User: The target is an M15 family metallopeptidase from Oceanospirillales.

Target sequence: MPYMFAGRSLLRMQGVHPILTQCATEALERSHYDMTIPWMGGCRTPEQQKEIFDRGASKADGVEKISNHQTGMALDIEPVGYNAKEPDRKYLASARNHFAQQMFNAFADMKARGNVPAGMSLHWGGLWGSTGWDKPHWELREQ

Starting antibody Fv, numbered sequentially along each chain: VH: EVQLQESGAELMKPGASVKISCKATGYTSTEFDVEWIKQRPGHSLEWIGEIDADYDEVYYNEKVKGKVTFTADASSNTAYMQLSSLTSEDSAVYYCARKDASNIYWGQGTTLTVSS VL: DIELTQSPATLSVTPGDSVSLSCRASQSVNFLLHWYQQKSHESPRLLIKYANKSASGIPSRFSGSGSGTDFTLSINSVETEDFGVYFCQQVNGTPFTFGGGTKLDIK

Predicted structure:
């Protein structure tokens, strides 16, 4: 059964790069897990980025170091229910890993259709460092 | 089965206020996000706005600022829209809509009639 | 606000005809456009999501196409239950506006 993003996620995707939003919606259609854009998971103002920096949730302060969320080149995506009172780490890991496979598959299919500019690549924060320290995070990079 | 049940039809006088409810049953999603849509007789649909009850955030169409207020009660899985200072231009059918899984479900509509 | 212009306003057809309904946006909405059907005295029903993806339980005679500013809803071999009004909605930017609708009438 193909999932779709709720209105709250559509609101949060405003200003995000069309290739990234298309990739996310195509990945969600293939996903066995329902997914959502968490609060502040889309485009951010400098003020919102500063708030996240002050909590220690980002290395970018929004002014001197610009987050890819501020340019529309990043999007956070989480399983529906990710912030439940009783966290299920096995469920979250399974959902995130499964969705990541769908994201890369969708991106590859988009490339095969000619929908992705040459030199543009998709990156997942779940592969960063030895631990995958930014598991919700997705971003586009050029060149 | 997923259902959105709205409160019943309202006949109101100009200047009054009314509160329309939208109760969800049968939902599998934990996301509490409700949109409100207006349809005047013989007219198209007009997006009024949205409440994200999980984060206590509301988004209003600029055209309805000061007219509507959204609230929600998570314990009863019910969203509310209050309209104030009613005029004949507020006479319409009001829908709530909510996503669950692969679909957008709509309430049955609440008919509001404002007459002197 | 992003304006959606639907044409024609009314389309009269005989069951069995194939038809196309147009929705044009005042600026690009990418693929973020939904189509709804509203029968007389009923709530809208989601037909097509994201320009070209069928919603759950929608007959295969309904299809959507387009991206950017020009979108089409196609109904292949109209059935009597298809008569009603069809609306497009963009979900690219708030307010998430609707088109004026196309009424599909029996000829």
């Amino acid at each position: 059964m193909p999932y779709m993003f709720a209105g709250r996620s559509l609101l949060r995707m405003q200003g995000v790069h069309p290739i990234l939003t298309q990739c996310a919606t195509e990945a969600l259609e293939r996903s066995h897990y329902d997914m959502t854009i968490p609060w502040m998971g889309g485009c951010r103002t400098p003020e919102q980025q500063k708030e996240i920096f002050d909590r220690g949730a980002s290395k970018a302060d929004g002014v001197e170091k610009i987050s890819n969320h501020q340019t529309g080149m990043a999007l956070d995506i989480e399983p529906v229910g990710y912030n439940a009172k009783e966290p299920d780490r096995k469920y979250l890991a399974s959902a995130r890993n499964h969705f990541a496979q769908q994201m890369f598959n969708a991106f590859a299919d988009m490339k095969a259709r000619g929908n992705v500019p040459a030199g543009m690549s998709l990156h997942w924060g779940g592969l960063w460092g030895s631990t995958g320290w930014d598991k919700p995070h997705w971003e586009l990079r050029e060149q | 089965e997923v259902q959105l049940q709205e409160s019943g039809a309202e006949l109101m006088k100009p200047g009054a206020s009314v509160k329309i409810s939208c109760k969800a049953t049968g939902y599998t999603s934990t996301e509490f996000d409700v949109e409100w849509i207006k349809q005047r007789p013989g007219h198209s649909l007009e997006w009024i706005g949205e409440i994200d009850a999980d984060y206590d955030e509301v988004y209003y169409n600029e055209k309805v600022k000061g007219k509507v207020t959204f609230t929600a009660d998570a314990s009863s899985n019910t969203a509310y829209m209050q309209l104030s200072s009613l005029t004949s231009e507020d006479s319409a059918v009001y829908y709530c809509a909510r996503k669950d899984a692969s679909n957008i479900y709509w309430g049955q509509g609440t008919t509001l009639t404002v007459s002197s | 606000d992003i304006e959606l212009t639907q044409s024609p306003a009314t389309l009269s057809v005989t069951p069995g005809d194939s038809v196309s309904l147009s929705c044009r946006a005042s600026q690009s909405v990418n693929f973020l456009l939904h189509w709804y059907q509203q029968k007389s005295h009923e709530s809208p029903r989601l037909l097509i999501k994201y320009a070209n993806k069928s919603a759950s339980g929608i007959p295969s005679r309904f299809s959507g196409s387009g991206s950017g500013t020009d979108f089409t809803l196609s109904i292949n071999s109209v059935e009597t239950e298809d008569f009603g009004v069809y609306f497009c909605q963009q979900v690219n930017g708030t307010p998430f506006t609707f088109g004026g609708g196309t009424k599909l009438d029996i000829k």

All structures here are computed, so every effect on binding is a prediction rather than a measurement.

What does VH A101G do?

Model: The candidate performs about the same in silico. In CDR-H3, Ala101 rests against target Tyr3, whereas glycine only grazes target Tyr3, Met4 and Asp34. The methyl group appears to contribute little, and the parent sequence keeps alanine.

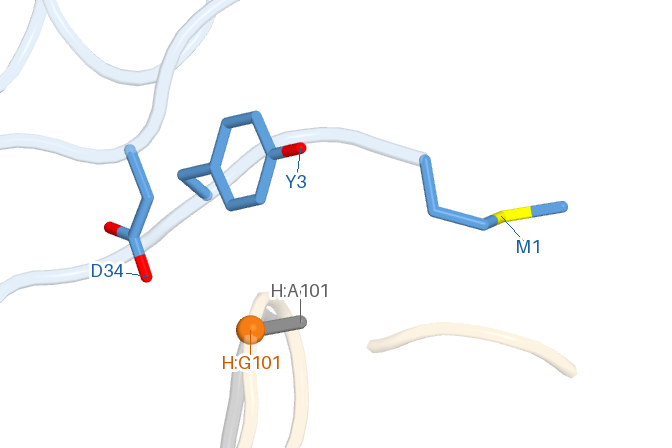
VH A101G near target Met1, Tyr3 and Asp34, with the old side chain gray, the new orange and target residues blue. In every panel, a dashed line is a polar contact in that particular model; only those that persist from model to model count as bonds in the text.

User: What about VH D33S with VH A101F?

Model: This candidate is far less likely to bind, by the model, and is dropped. VH Asp33 normally hydrogen-bonds to the target Arg8 backbone, and VH Ala101 meets target Tyr3. The variant cannot be placed reliably, so a lost bond or crowding by phenylalanine are only possible explanations.

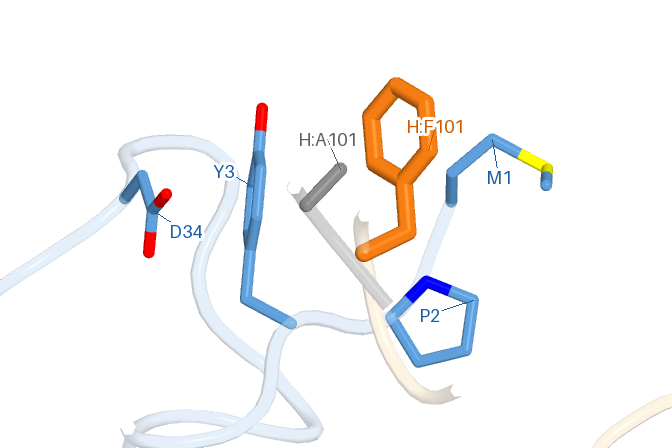
VH A101F beside target Met1, Pro2, Tyr3 and Asp34.

User: And VH F32L with VH K99L?

Model: The modelled interface deteriorates sharply, so the parent sequence stands. VH Phe32 hardly reaches the target, but VH Lys99 forms a salt bridge with target Asp34 and hydrogen-bonds to the Met4 backbone. Leucine can do neither, making K99L the likelier cause, though no dependable structure emerges to check this.

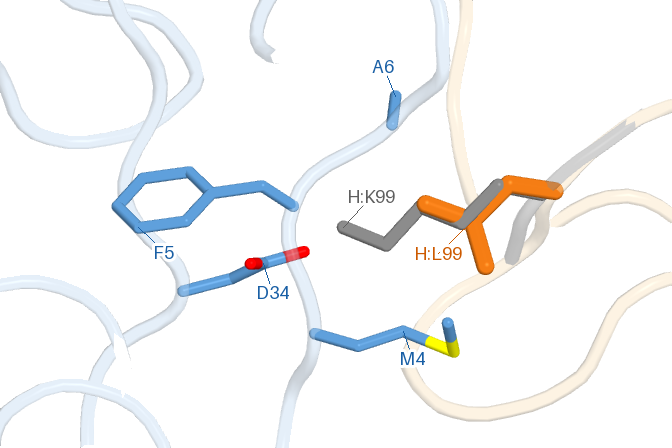
VH K99L with target Met4, Phe5, Ala6 and Asp34.

User: How does VH Y59W with VL G93L fare?

Model: It comes out about level in silico and is not kept. The larger VH Trp59 retains target Leu11 and also reaches Arg8, while VL position 93 still just brushes target Gln14. Nearby, VH Glu57 trades a hydrogen bond to target Trp39 for a salt bridge with Arg12, so gains and losses may cancel.

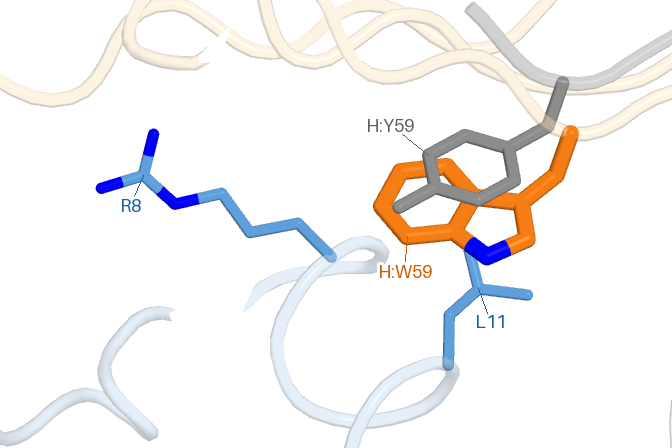
VH Y59W beside target Arg8 and Leu11.

User: What happens with VH F32Y and VL K53R?

Model: The modelled interface holds steady, and the parent sequence stays. Arginine preserves the positive charge of VL Lys53 and its salt bridge to target Glu29. VH Tyr32 makes no lasting target contact.

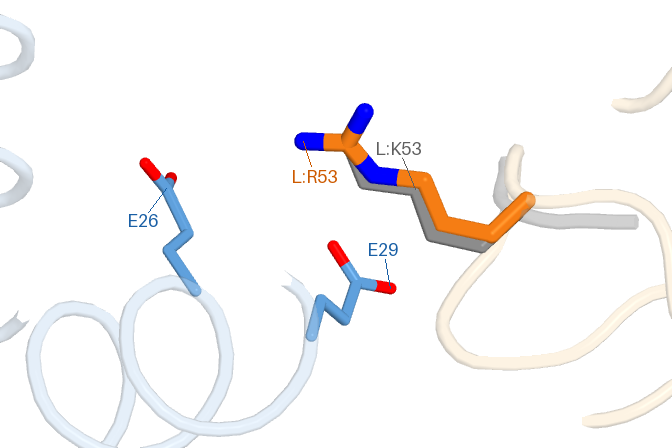
VL K53R near target Glu26 and Glu29.

User: What about VL N30D with VL F96R?

Model: The pair underperforms severely in silico and is discarded. VL Asn30 lies against target Pro18, and VL Phe96 covers target Leu10 and Leu11. A charge is plausibly costly on those hydrophobic helix residues, but the variant has no trustworthy placement, and neither substitution is isolated.

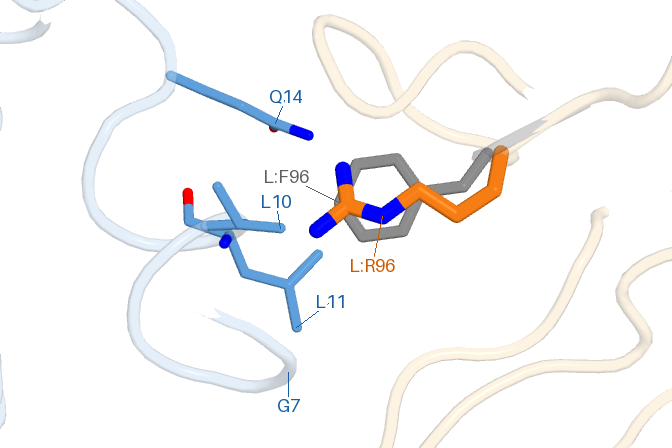
VL F96R with target Gly7, Leu10, Leu11 and Gln14.

User: And VL N30D with VH D56N?

Model: Binding is less likely, by the model, so neither is kept. VH position 56 stays off the target, and VL Asp30 meets target Pro18 as asparagine does, leaving the decline unexplained. The milder loss does suggest that VL F96R adds to the previous candidate's trouble.

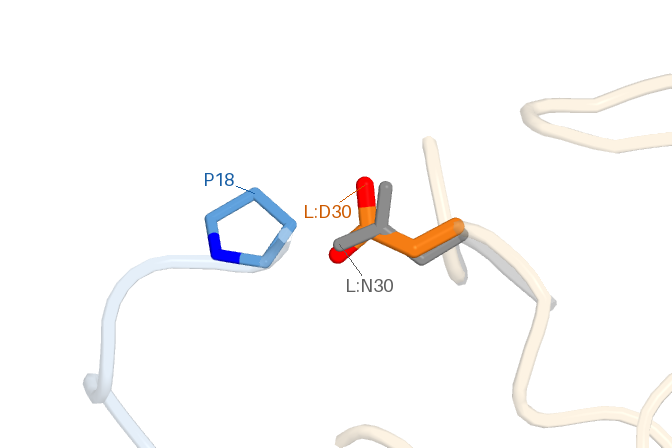
VL N30D beside target Pro18.

User: What does VL F31Y do alone?

Model: It makes little difference in silico. VL Phe31 lies along the target helix at Thr21, Gln22 and Thr25. Tyrosine adds hydrogen bonds to Thr25 and the backbone of Thr21 and Gln22, which may only repay the cost of removing its hydroxyl from water. The parent sequence is unchanged.

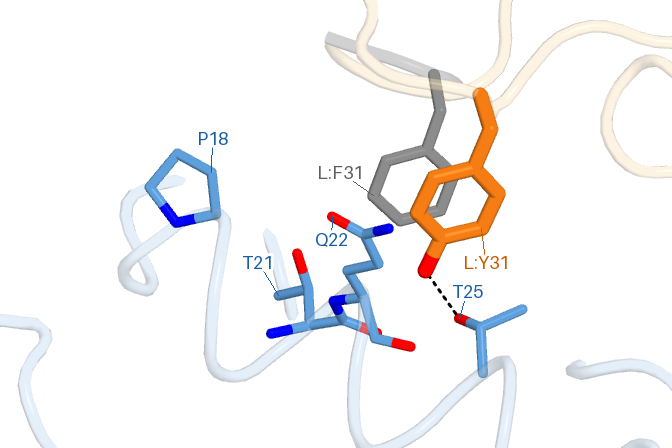
VL F31Y with target Pro18, Thr21, Gln22 and Thr25.

User: How about VL Y50M with VL K53W?

Model: The model makes binding far less likely, and both are dropped. VL Tyr50 contacts target Met4 and Thr25 and hydrogen-bonds to the Phe5 backbone, while VL Lys53 pairs with target Glu29. Losing the hydroxyl, ring or charge could matter, but no reliable arrangement emerges to distinguish them.

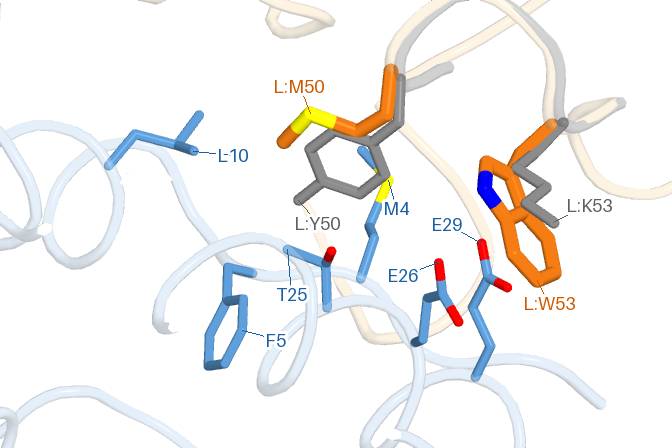
VL Y50M and K53W, overlaid on the parent's pose, with target Met4, Phe5, Thr25 and Glu29.

User: What about VL N92V with VL F96W?

Model: The modelled interface improves, and this becomes the parent sequence. VL Trp96 keeps an aromatic face on target Leu10 and Leu11 and extends to Gln14, which VL position 92 only skims before and after. The larger ring is a plausible contributor, though the substitutions arrive together.

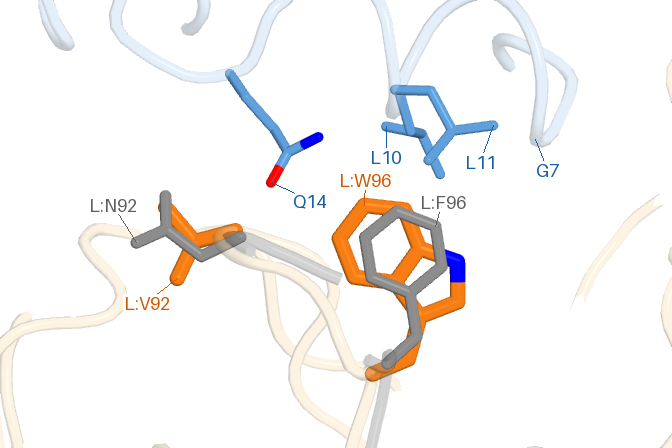
VL F96W and N92V with target Gly7, Leu10, Leu11 and Gln14.

User: And VL G93K?

Model: It outperforms the parent sequence in silico and is carried forward. Lysine, like glycine at this CDR-L3 position, scarcely reaches target Gln14. The gain belongs to this substitution, but the contacts do not explain it.

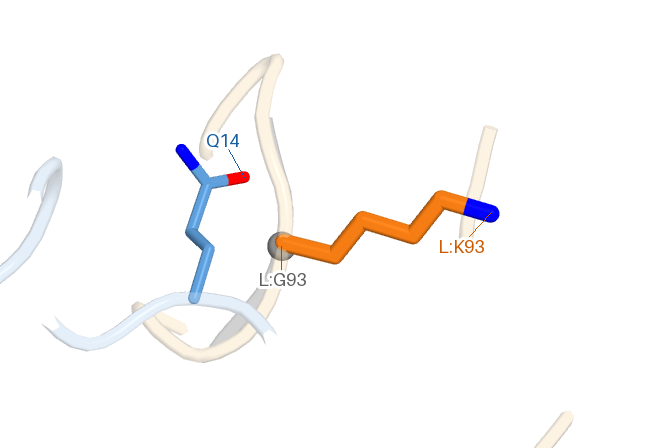
VL G93K near target Gln14.

User: How does VH D33T with VL V92W compare?

Model: It is about as likely to bind, by the model, and is not adopted. VH Thr33 stays against target Arg8 but loses aspartate's hydrogen bonds to the Gly7 and Arg8 backbone. New packing, of VL Trp92 against target Pro18 and VH Glu31 against target Thr36, may compensate.

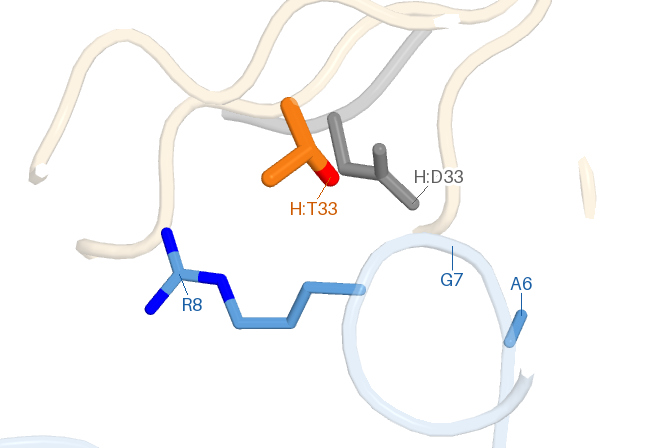
VH D33T beside target Ala6, Gly7 and Arg8.

User: What do VL N30Y, K53R and T94S do together?

Model: The candidate underperforms in silico, so the parent sequence stands. VL Tyr30 still meets target Pro18, and VL Arg53 forms salt bridges with target Glu26 and Glu29. However, VL Ser94 keeps the hydrogen bonds to target Gln14 without threonine's packing, and VL Tyr50 loses its hold on target Met4 and Phe5. Those losses may outweigh the charge pairing.

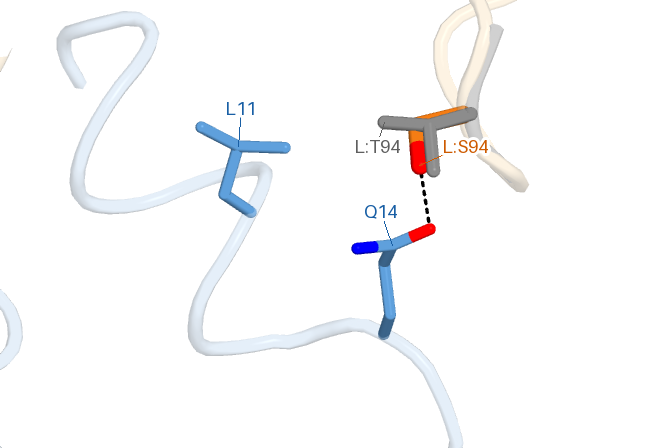
VL T94S with target Leu11 and Gln14.

User: What about VH D100H with VL V92N?

Model: Binding becomes more likely, by the model, and both enter the parent sequence, restoring VL Asn92. Neither position engages the target appreciably. Elsewhere, VH Glu31 and Ile104 gain packing with target Thr36 and Ala6, while VH Asp33 and Lys99 lose some contact, so the cause is unclear.

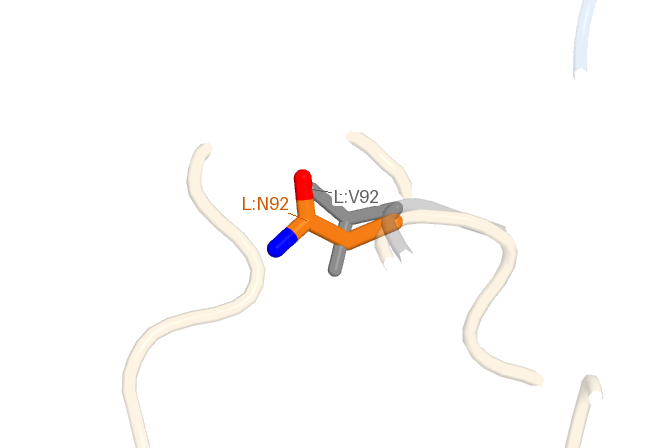
VL V92N, with no target residue close enough to draw.

User: And VL K53R, T94S and W96F?

Model: The result is roughly a tie in silico, and none is kept. VL Arg53 maintains the salt bridge to target Glu29. VL Ser94 and Phe96 give up packing against target Gln14, but the serine's hydrogen bonds and the ring's contact with target Leu10 and Leu11 persist. Tryptophan therefore seems dispensable in this combination.

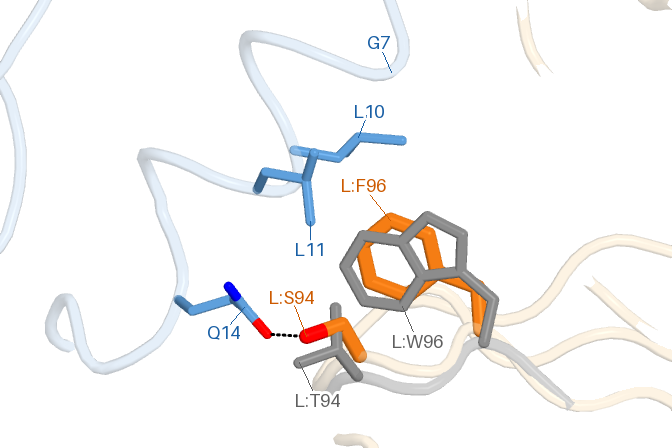
VL W96F and T94S with target Gly7, Leu10, Leu11 and Gln14.

User: How do VH D52L, VH N103D and VL F31Y fare?

Model: Together they improve the modelled interface and are carried forward. VH Leu52 stays against target Arg8 but gives up salt bridges to Arg8 and Arg12, while VH Asp33 now pairs with that Arg8. VH Glu50 and Glu57 lose hydrogen bonds. VH Asp103 remains peripheral, though VH Ala101 gains a backbone hydrogen bond with target Met4. VL Tyr31 hydrogen-bonds to target Thr21, Gln22 and Thr25, but is neutral alone in the starting sequence, so no single substitution earns the credit.

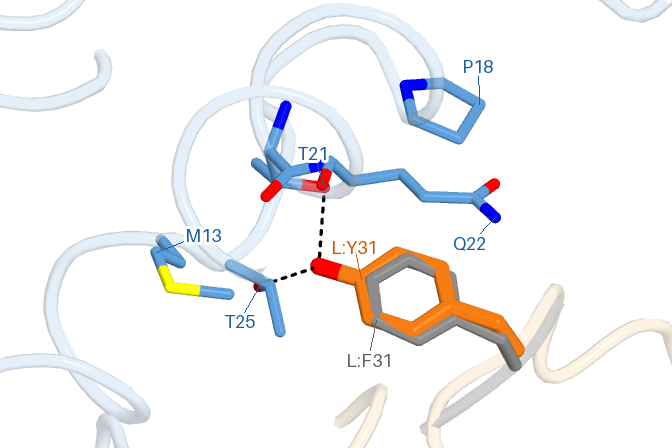
VL F31Y with target Met13, Pro18, Thr21, Gln22 and Thr25.

User: Which candidate is best overall, and what does this target want?

Model: That last candidate is best, and far outperforms the start in silico. It carries VH D52L, D100H and N103D with VL F31Y, G93K and F96W.

Its sequence: VH: EVQLQESGAELMKPGASVKISCKATGYTSTEFDVEWIKQRPGHSLEWIGEILADYDEVYYNEKVKGKVTFTADASSNTAYMQLSSLTSEDSAVYYCARKHASDIYWGQGTTLTVSS VL: DIELTQSPATLSVTPGDSVSLSCRASQSVNYLLHWYQQKSHESPRLLIKYANKSASGIPSRFSGSGSGTDFTLSINSVETEDFGVYFCQQVNKTPWTFGGGTKLDIK

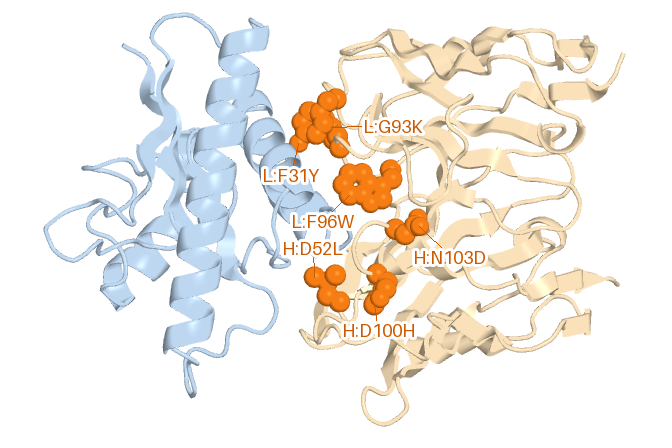
The whole final complex, with the target pale blue, the binder pale orange and side chains that differ from the start as orange spheres.

The predictions favor acidic side chains around target Arg8, supplied by VH Glu31, Asp33 and Asp54, while VH position 52 can be hydrophobic. Around target Met4, they favor keeping VH Lys99 and VL Tyr50, which combine packing with hydrogen bonds to the target backbone, the lysine also pairing with target Asp34.

Aromatic rings suit the target's helices: tryptophan or phenylalanine at VL 96 over Leu10 and Leu11, and tyrosine or phenylalanine at VL 31 along Thr21, Gln22 and Thr25. A small hydroxyl side chain at VL 94 suits target Gln14, and a positive one at VL 53 suits target Glu29. Lysine is favored at VL 93 despite minimal contact.

The predictions disfavor candidates that put arginine at VL 96, strip the polar groups from VH Lys99 or VL Tyr50, pair VH Ser33 with a bulky VH Phe101, or replace VL Asn30. Each of these warnings comes from combined substitutions, so individual blame remains an inference.